The most distinctive feature of this site is a tyrosine, an aromatic ring with a polar hydroxyl, set among the greasy and charged side chains of the target's helices. The target is a cyclin N-terminal domain-containing protein from the flowering-plant group Mesangiospermae, and the sequence used may be one domain of it. Cyclins are best known as the partners that activate cyclin-dependent kinases. The binder is a 91-residue helical miniprotein. Every structure and every binding outcome described here was computed from modeled complexes of the two chains; none was measured.

Target sequence: MVSVLELSSNSLARLRRRLLEFLLHSSQKLIVRPIVKYTALSFFADRFFRSISRMRKAELFNDDGCWLLNPLTESNLQLFALVSIWISSKLHDSRPLSVKSLKSLGDVLITDQCFTTRDFAEAERVFMEVQSSDVD

Starting binder sequence: SYEEEVEKILKELFKALDEGDEEKVRELIRKLIKLGMTFFDVVLIYPEDQELFRRVLKIAMEIDEEREKLGEEELIDLKAKGLKALKKFIN

In silico complex, binder last:
Amino acid sequence: MVSVLELSSNSLARLRRRLLEFLLHSSQKLIVRPIVKYTALSFFADRFFRSISRMRKAELFNDDGCWLLNPLTESNLQLFALVSIWISSKLHDSRPLSVKSLKSLGDVLITDQCFTTRDFAEAERVFMEVQSSDVD
Amino acid sequence: SYEEEVEKILKELFKALDEGDEEKVRELIRKLIKLGMTFFDVVLIYPEDQELFRRVLKIAMEIDEEREKLGEEELIDLKAKGLKALKKFIN
């Protein structure tokens, strides 16, 4: 299991591309409206990844104890990508995606780890906390 | 491969835009549509500029919101307009 924090710049760029493709594929499978899809891509690629890069540089993962960021793996990042779609649906839809539908999709697409509905809820809290701690 | 074919067509397309060859631009966009390429795929092929990424997301959303209402010729026109807007960020 290789932590994202140990990747070279080229490996990180390739990982980012794979995760964007994963997010796009997932949003198409979930049949979300365009506003939901593109907001999720923005939340994940523009804000979450930027926050992770700053936390990597600051070594904030050393003492946090958050299992989803320590180690930060590709499977955990796939979970955060699905969570970005979930948060976007809550923002834009009166009937947002259910966590059950996200878990069902994750069980199919995330091959190395099975995440529970509790894991999705925890990932949502972590996602929001990571973004709120990243001040310009 | 699919990615190599799409990248080749996109490079030809941006060259045709520079030359003002409107007929070639439309032809190349038809090829991309037949391949199933979305406007978002520009991000996946030219990925590393955050300003480009943000601009593509905005334009792709606008196109996706309108595409089901549009005939093929209007869709080609809309994609051409979006690519012109992105040209300065790609070259």
């Amino acid at each position: 299991m290789v932590s994202v924090l140990e990747l070279s710049s080229n490996s990180l760029a390739r990982l980012r591309r794979r995760l964007l493709e994963f997010l796009l594929h997932s949003s198409q499978k979930l049949i979300v409206r365009p506003i939901v899809k593109y907001t999720a891509l923005s939340f994940f690629a523009d804000r979450f990844f930027r926050s992770i890069s700053r936390m990597r540089k600051a070594e904030l993962f050393n003492d946090d104890g958050c299992w989803l960021l320590n180690p930060l793996t590709e499977s955990n990042l796939q979970l955060f990508a699905l969570v970005s779609i979930w948060i976007s649906s809550k923002l834009h839809d009166s009937r947002p995606l259910s966590v059950k539908s996200l878990k069902s999709l994750g069980d199919v697409l995330i091959t190395d780890q099975c995440f529970t509905t509790r894991d999705f809820a925890e990932a949502e809290r972590v996602f929001m906390e990571v973004q709120s701690s990243d001040v310009d | 491969s699919y990615e190599e074919e799409v990248e080749k067509i996109l490079k030809e397309l941006f060259k045709a835009l520079d030359e003002g060859d409107e007929e070639k631009v439309r032809e190349l966009i038809r090829k991309l549509i037949k391949l199933g390429m979305t406007f978002f795929d520009v991000v996946l092929i030219y990925p590393e500029d955050q300003e480009l990424f943000r601009r593509v997301l905005k334009i792709a959303m606008e196109i996706d919101e309108e595409r089901e209402k549009l005939g093929e010729e209007e869709l080609i026109d809309l994609k051409a307009k979006g690519l012109k807007a992105l040209k300065k960020f790609i070259n």

The tyrosine is target Tyr38. In the starting model, four residues of the binder's helix 4 lay against it: Leu57, Ala60, Met61 and Asp64. Asp64 also hydrogen-bonded to Tyr38 and formed a salt bridge with target Lys37. Nearby, binder Phe53 covered target Ala45, and Gln50 hydrogen-bonded to target Asp46. On helix 3, binder Phe40 sat against target Leu24 and Leu41, while the backbone of Leu44 hydrogen-bonded to target Arg17.

The first mutant combined Leu17 to Ile on helix 1, Glu66 to Lys on helix 4 and Asn91 to Gln in the terminal loop. None of the three old residues had a steady contact with the target. The mutant was predicted to show better binding, and it became the working design. The new residues did not touch the target either. Elsewhere, binder Glu3 gained a salt bridge with target Arg17, and Glu65 came to rest against target Pro34. These gains may have contributed, but the model does not show which edit, if any, produced them.

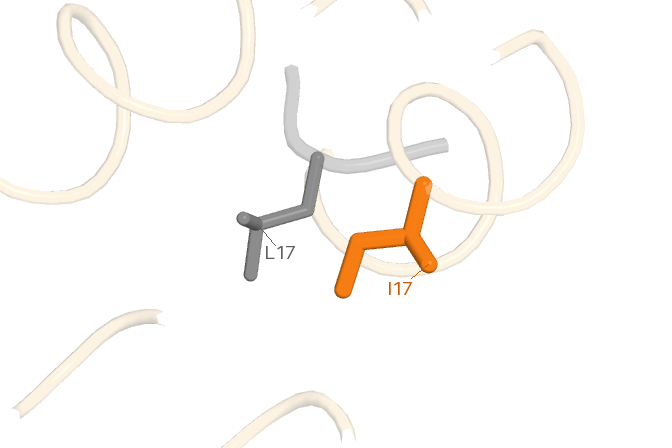
Close-up of the Leu17 to Ile edit, with the old side chain in gray and the new one in orange; target residues would be blue, but none is close enough to be drawn. These views use one predicted model apiece and draw its polar contacts as dashes; the text follows the consensus of the predictions, so the two can differ.

The next mutant changed three helix 4 residues: Phe53 to Tyr, Leu57 to Thr and Met61 to Thr. Phe53 had covered target Ala45 and Asp46, Leu57 had rested on Leu41 and Ser42, and Met61 had filled the space beside Pro34, Ile35 and Tyr38. Predicted binding strength was far lower than for the working design, which was kept. The model no longer placed the mutant reliably, so no new contacts could be read. The likely reason is that the edits together put polar groups, two of them on much smaller side chains, into a largely hydrophobic surface.

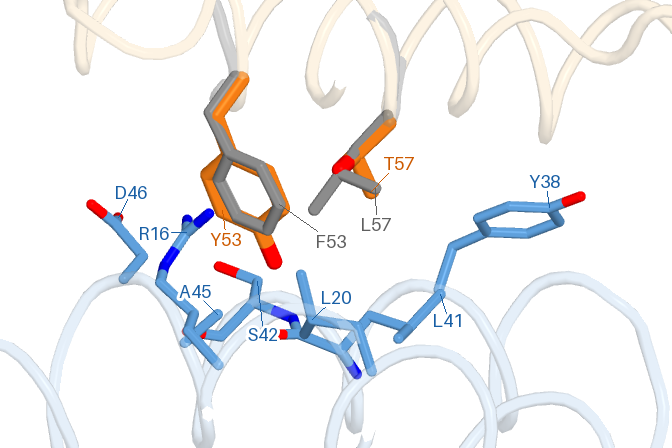
Close-up of Phe53 to Tyr and Leu57 to Thr, with the mutant laid onto the earlier design's pose, near target Arg16, Leu20, Tyr38, Leu41, Ser42, Ala45 and Asp46.

A single edit followed on helix 4, Ala60 to Gly. The alanine's small side chain had rested against target Tyr38. For this binder, the edit was predicted to hinder binding, and the working design stayed as it was. The glycine backbone hydrogen-bonded to Tyr38, but the methyl group was gone, and binder Arg54 lost its contact with target Asp46. Glycine also makes a helix more flexible, which may have added to the cost.

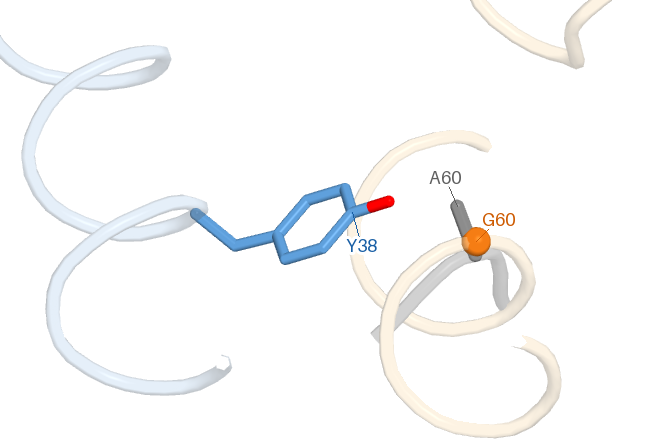
Close-up of Ala60 to Gly beside target Tyr38.

Another helix 4 mutant carried Phe53 to Leu, Leu57 to Asn and Glu65 to Met. The old residues had covered target Ala45 and Asp46, Leu41 and Ser42, and Pro34, respectively. This mutant was predicted to show far poorer binding and was not carried forward. Again the model gave no dependable placement. Losing an aromatic ring at 53 and putting a polar amide at 57 probably weakened the hydrophobic contact, though the three edits cannot be separated here.

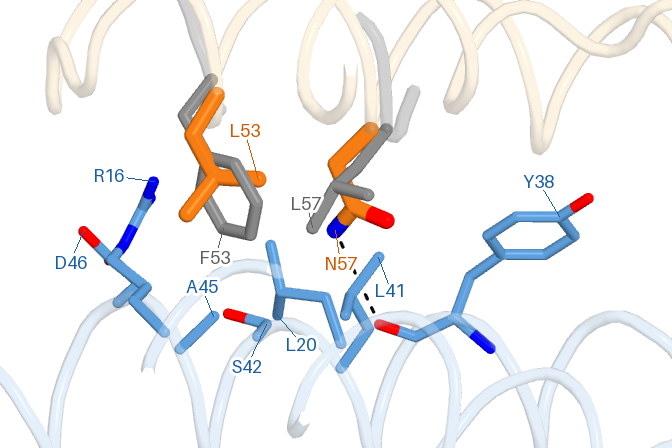
Close-up of Phe53 to Leu and Leu57 to Asn near target Arg16, Leu20, Tyr38, Leu41, Ser42, Ala45 and Asp46.

The following mutant paired Leu44 to Glu on helix 3 with Asp64 to Asn on helix 4. Leu44 had been in contact with target Arg17. Asp64 had lain against Pro34 and Tyr38 and held a salt bridge with Lys37. Binding strength was predicted to be far below that of the working design, which remained in place. No trustworthy pose emerged. One plausible contribution is the loss of negative charge at 64, since asparagine cannot form a salt bridge with Lys37; the share due to Glu44 is unknown.

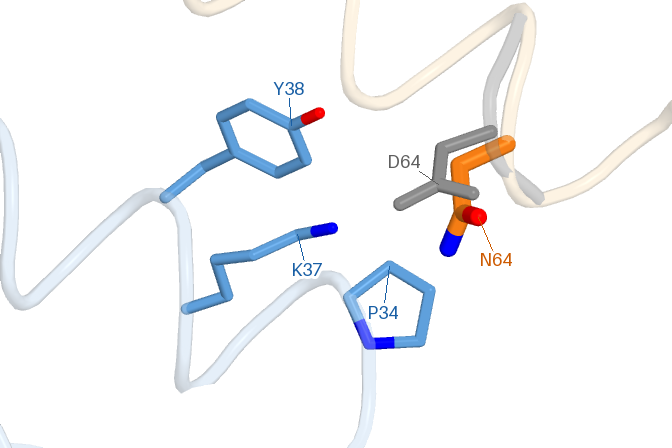
Close-up of Asp64 to Asn, with the mutant laid onto the earlier design's pose, near target Pro34, Lys37 and Tyr38.

Next came Thr38 to Asn, in a binder loop, together with Gln50 to Arg on helix 4. Thr38 had no steady contact with the target, whereas Gln50 had hydrogen-bonded to Asp46 and also lain against target Arg50. For this binder, the pair was predicted to help binding, and both edits entered the working design. Asn38 made only slight contact with target Tyr38. Binder Arg50 formed a salt bridge with Asp46, although it also sat near the like-charged target Arg50. The new charge pairing is the more visible gain, but the two edits were not tested apart.

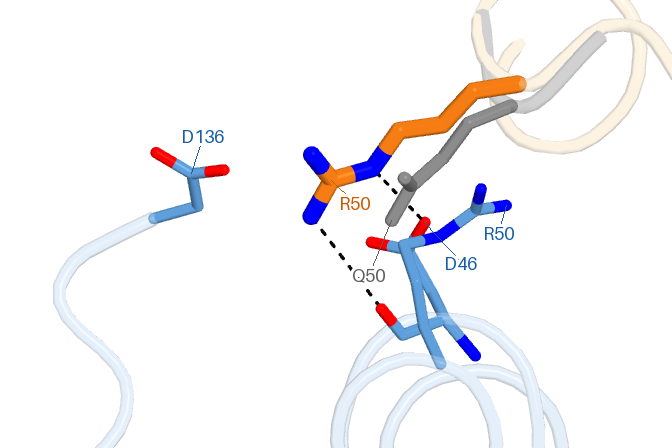
Close-up of Gln50 to Arg near target Asp46, Arg50 and Asp136.

A triple mutant then changed Glu3 to Gln on helix 1, and Arg50 to Tyr and Ala60 to Tyr on helix 4. Glu3 had held a salt bridge with target Arg17 while lying near the like-charged Glu21. Binder Arg50 had paired with Asp46, and Ala60 had touched Tyr38. The mutant was predicted to show far poorer binding, so all three edits were dropped. The modeled placement was unreliable. The edits removed two charged partners and put a bulky ring where a small alanine had been, and any of these changes could have done the damage.

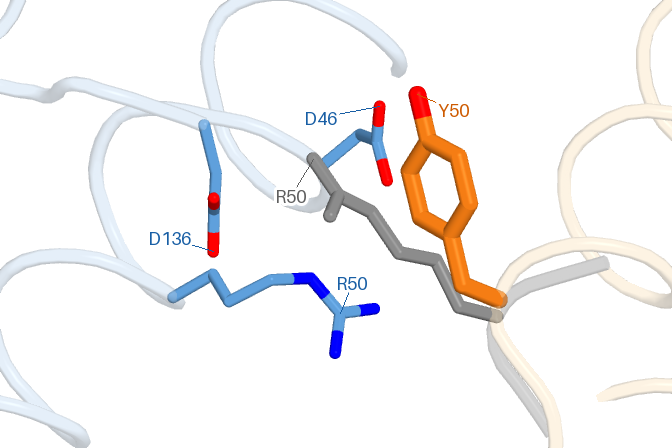
Close-up of Arg50 to Tyr, with the mutant laid onto the earlier design's pose, near target Asp46, Arg50 and Asp136.

Position 3 was then edited alone, Glu3 to Arg. The glutamate still had its salt bridge with target Arg17 and its unfavorable closeness to target Glu21. Predicted binding strength was higher than for the working design, and the edit was carried forward. The arrangement had reversed: Arg3 formed a salt bridge with Glu21 and now lay near the like-charged Arg17. Binder Phe40 also gained contact with Tyr38. Because one charge pairing replaced another, charge alone does not clearly explain the gain; the added Phe40 contact may have helped.

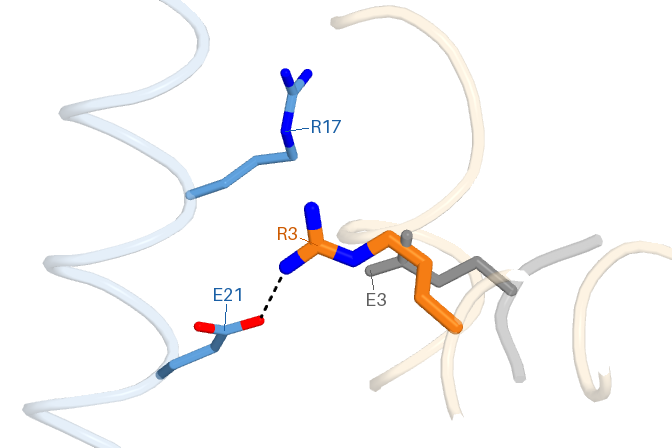
Close-up of Glu3 to Arg near target Arg17 and Glu21.

The next mutant joined Tyr2 to Phe on helix 1, Val43 to Ile on helix 3 and Lys87 to Leu on helix 5. Only Val43 had been near the target, just reaching Leu20. For this binder, the combination was predicted to hinder binding severely, and the working design was retained. Ile43 moved against target Leu41, and binder Tyr46 gained contacts with Arg16 and Ala45. Meanwhile Phe40 lost Leu41, and Arg50 lost its contact with Asp46. The interface seems to have shifted at the expense of established contacts, but the responsible edit cannot be identified.

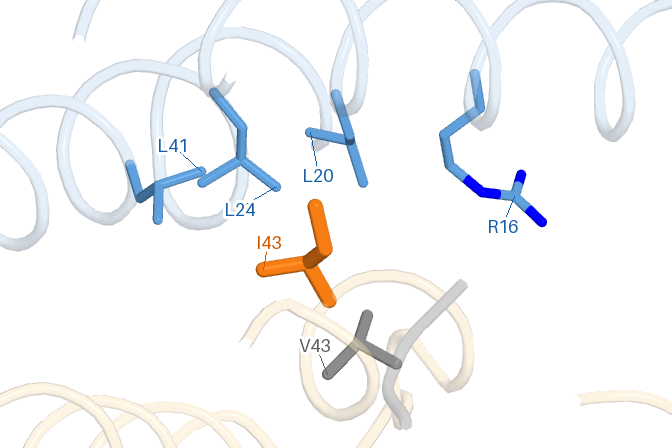
Close-up of Val43 to Ile near target Arg16, Leu20, Leu24 and Leu41.

Tyr46 to Phe, in a binder loop, was then combined with Ala60 to Gly. Tyr46 had no steady target contact, while Ala60 rested on Tyr38. The mutant was predicted to show poorer binding and was set aside. Phe46 came just within reach of Arg17, and Gly60 again offered only a backbone hydrogen bond to Tyr38. Phe40 gained Leu20 but lost Tyr38. The glycine is a reasonable suspect, having also been unfavorable alone in an earlier background.

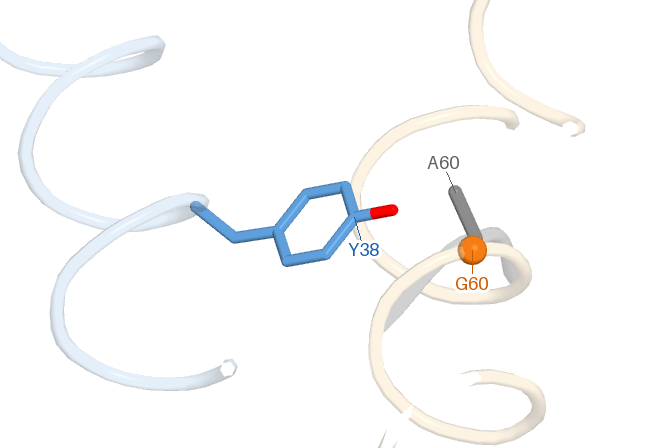
Close-up of Ala60 to Gly, from the mutant that also carried Tyr46 to Phe, beside target Tyr38.

Tyr46 to Phe was also modeled alone, again replacing a residue without a steady target contact. Binding strength was predicted to be about level with the working design, which was left unchanged. Phe46 had no steady contact either, so losing the hydroxyl apparently mattered little. This result strengthens the case against glycine in the preceding pair.

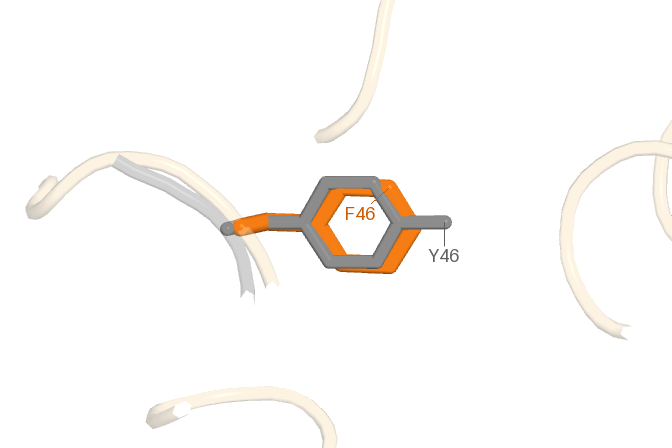
Close-up of Tyr46 to Phe, with no target residue close enough to be drawn.

Another triple mutant carried Glu27 to Lys and Leu35 to Ile on helix 2, with Leu52 to Ile on helix 4. None of the old residues had a steady contact with the target. For this binder, the set was predicted to hinder binding strongly, and it was not adopted. The new residues made no steady contacts, and Phe40 lost Tyr38. That single loss does not account for so large a drop; an effect on the binder's own fold is possible but not shown.

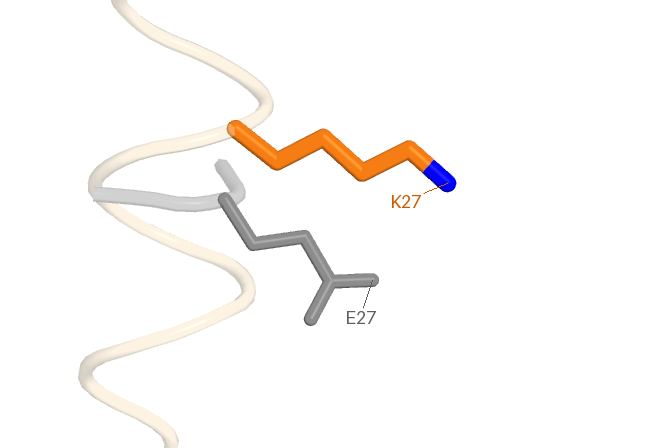
Close-up of Glu27 to Lys, with no target residue close enough to be drawn.

The mutant after that held Tyr2 to Phe on helix 1, Met61 to Tyr on helix 4 and Ile90 to Leu on helix 5. Only Met61 had touched the target, at Pro34, Ile35 and Tyr38. The mutant was predicted to show poorer binding, and the working design stood. Tyr61 kept all three neighbors, but Phe40 lost Tyr38, and binder Arg50 came near the like-charged target Arg47. These changes may have contributed, though the edits remain unseparated.

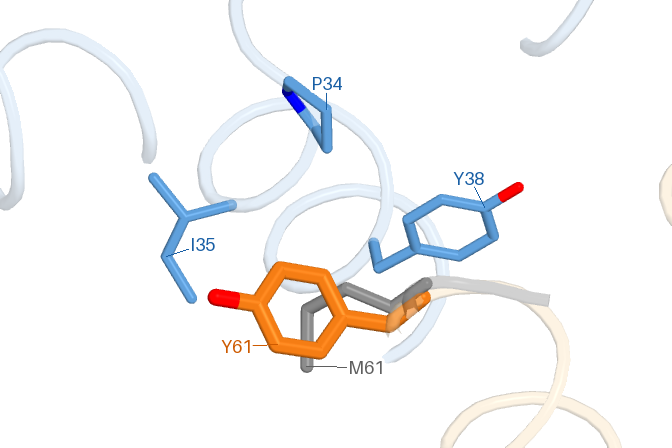
Close-up of Met61 to Tyr near target Pro34, Ile35 and Tyr38.

Leu57 to Gln was a single edit in the middle of helix 4. The leucine had rested on target Tyr38, Leu41 and Ser42. Predicted binding strength was far lower than for the working design, and the edit was rejected. The glutamine side chain hydrogen-bonded to the backbone of Tyr38 and still touched that residue, but contact with Leu41 and Ser42 was gone, as was Phe53's contact with Asp46. The new hydrogen bond probably did not repay the lost hydrophobic contact.

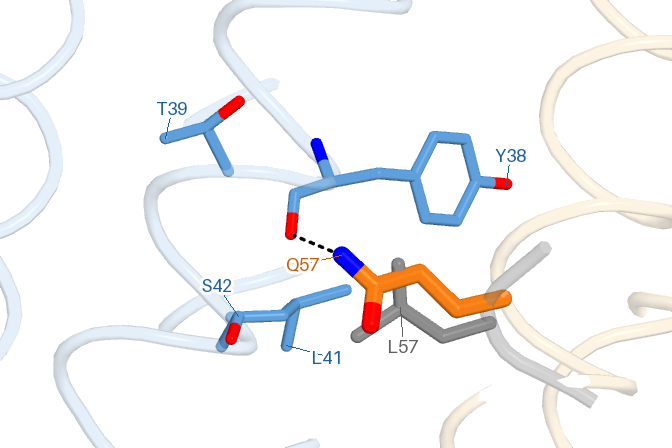
Close-up of Leu57 to Gln near target Tyr38, Thr39, Leu41 and Ser42.

Two residues away from the interface were then changed together, Ile9 to Thr on helix 1 and Ala85 to Lys on helix 5. Neither had a steady target contact. For this binder, the pair was predicted to hinder binding, and the working design was kept. The replacements did not touch the target, and Phe40 lost Tyr38. The contacts offer no fuller explanation.

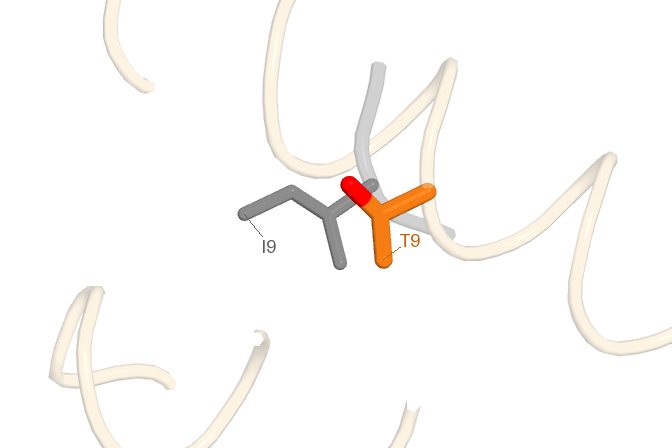
Close-up of Ile9 to Thr, with no target residue close enough to be drawn.

A further mutant combined Glu48 to Phe, in a loop, with Asp64 to Lys on helix 4. Glu48 had formed a salt bridge with target Arg16; Asp64 had paired with Lys37, hydrogen-bonded to Tyr38 and lain against Pro34. The mutant was predicted to show far poorer binding and was discarded. No reliable pose was obtained. Both edits removed an acid facing a basic residue, and Lys64 would place like charge near Lys37, a likely source of repulsion.

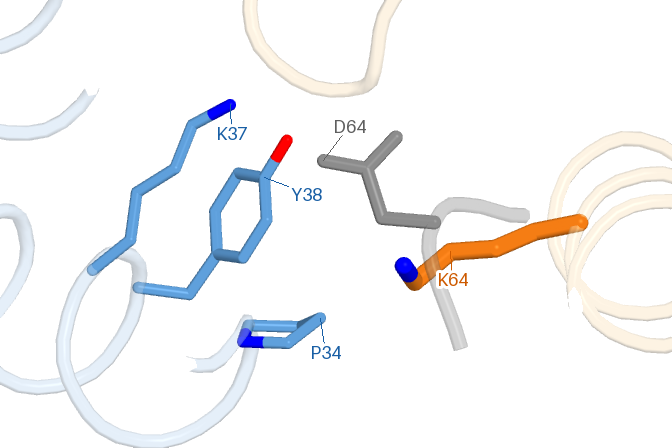
Close-up of Asp64 to Lys, with the mutant laid onto the earlier design's pose, near target Pro34, Lys37 and Tyr38.

The best design overall was therefore the one reached with Glu3 to Arg. It also carried Leu17 to Ile, Thr38 to Asn, Gln50 to Arg, Glu66 to Lys and Asn91 to Gln, and its predicted binding was far better than that of the starting binder.

Best binder sequence: SYREEVEKILKELFKAIDEGDEEKVRELIRKLIKLGMNFFDVVLIYPEDRELFRRVLKIAMEIDEKREKLGEEELIDLKAKGLKALKKFIQ

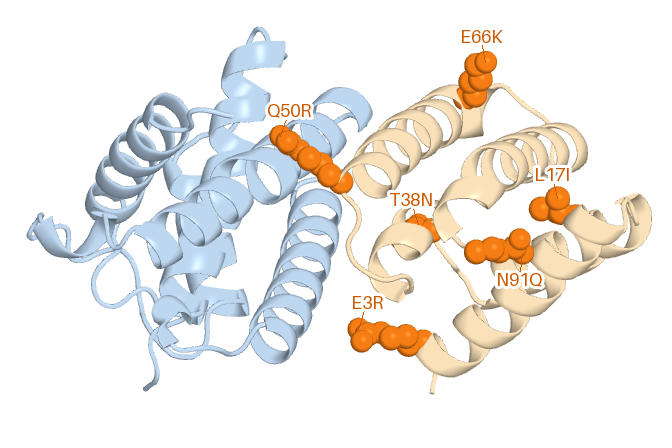
The whole final complex, with the target in pale blue, the binder in pale orange, and the side chains that differ from the start shown as orange spheres.

The predictions favor a binder whose helix 4 presents a hydrophobic face edged with well-placed charges. Position 57 has the clearest requirement: leucine against Tyr38, Leu41 and Ser42, since glutamine alone was very costly and mutants containing threonine or asparagine there also did badly. Position 60 favors alanine, small but not glycine; tyrosine appeared only in a failed combination. Phe53 and Met61 are best kept for their contacts with Ala45 and Pro34, Ile35 and Tyr38, though their replacements were never tested alone. Phe40 supplies further hydrophobic contact on helix 3.

Among the charged positions, an acid at 64 suits Lys37, and an acid at 48 suits Arg16, although the evidence for both comes from combined edits. Arginine at 50 can pair with Asp46, and arginine at 3 with Glu21, the latter supported by a single edit. The predictions advise against polar substitutions in the hydrophobic center and basic residues facing Lys37. They also urge caution with edits far from the interface: some accompanied better predicted binding and others worse, for reasons the contacts do not reveal.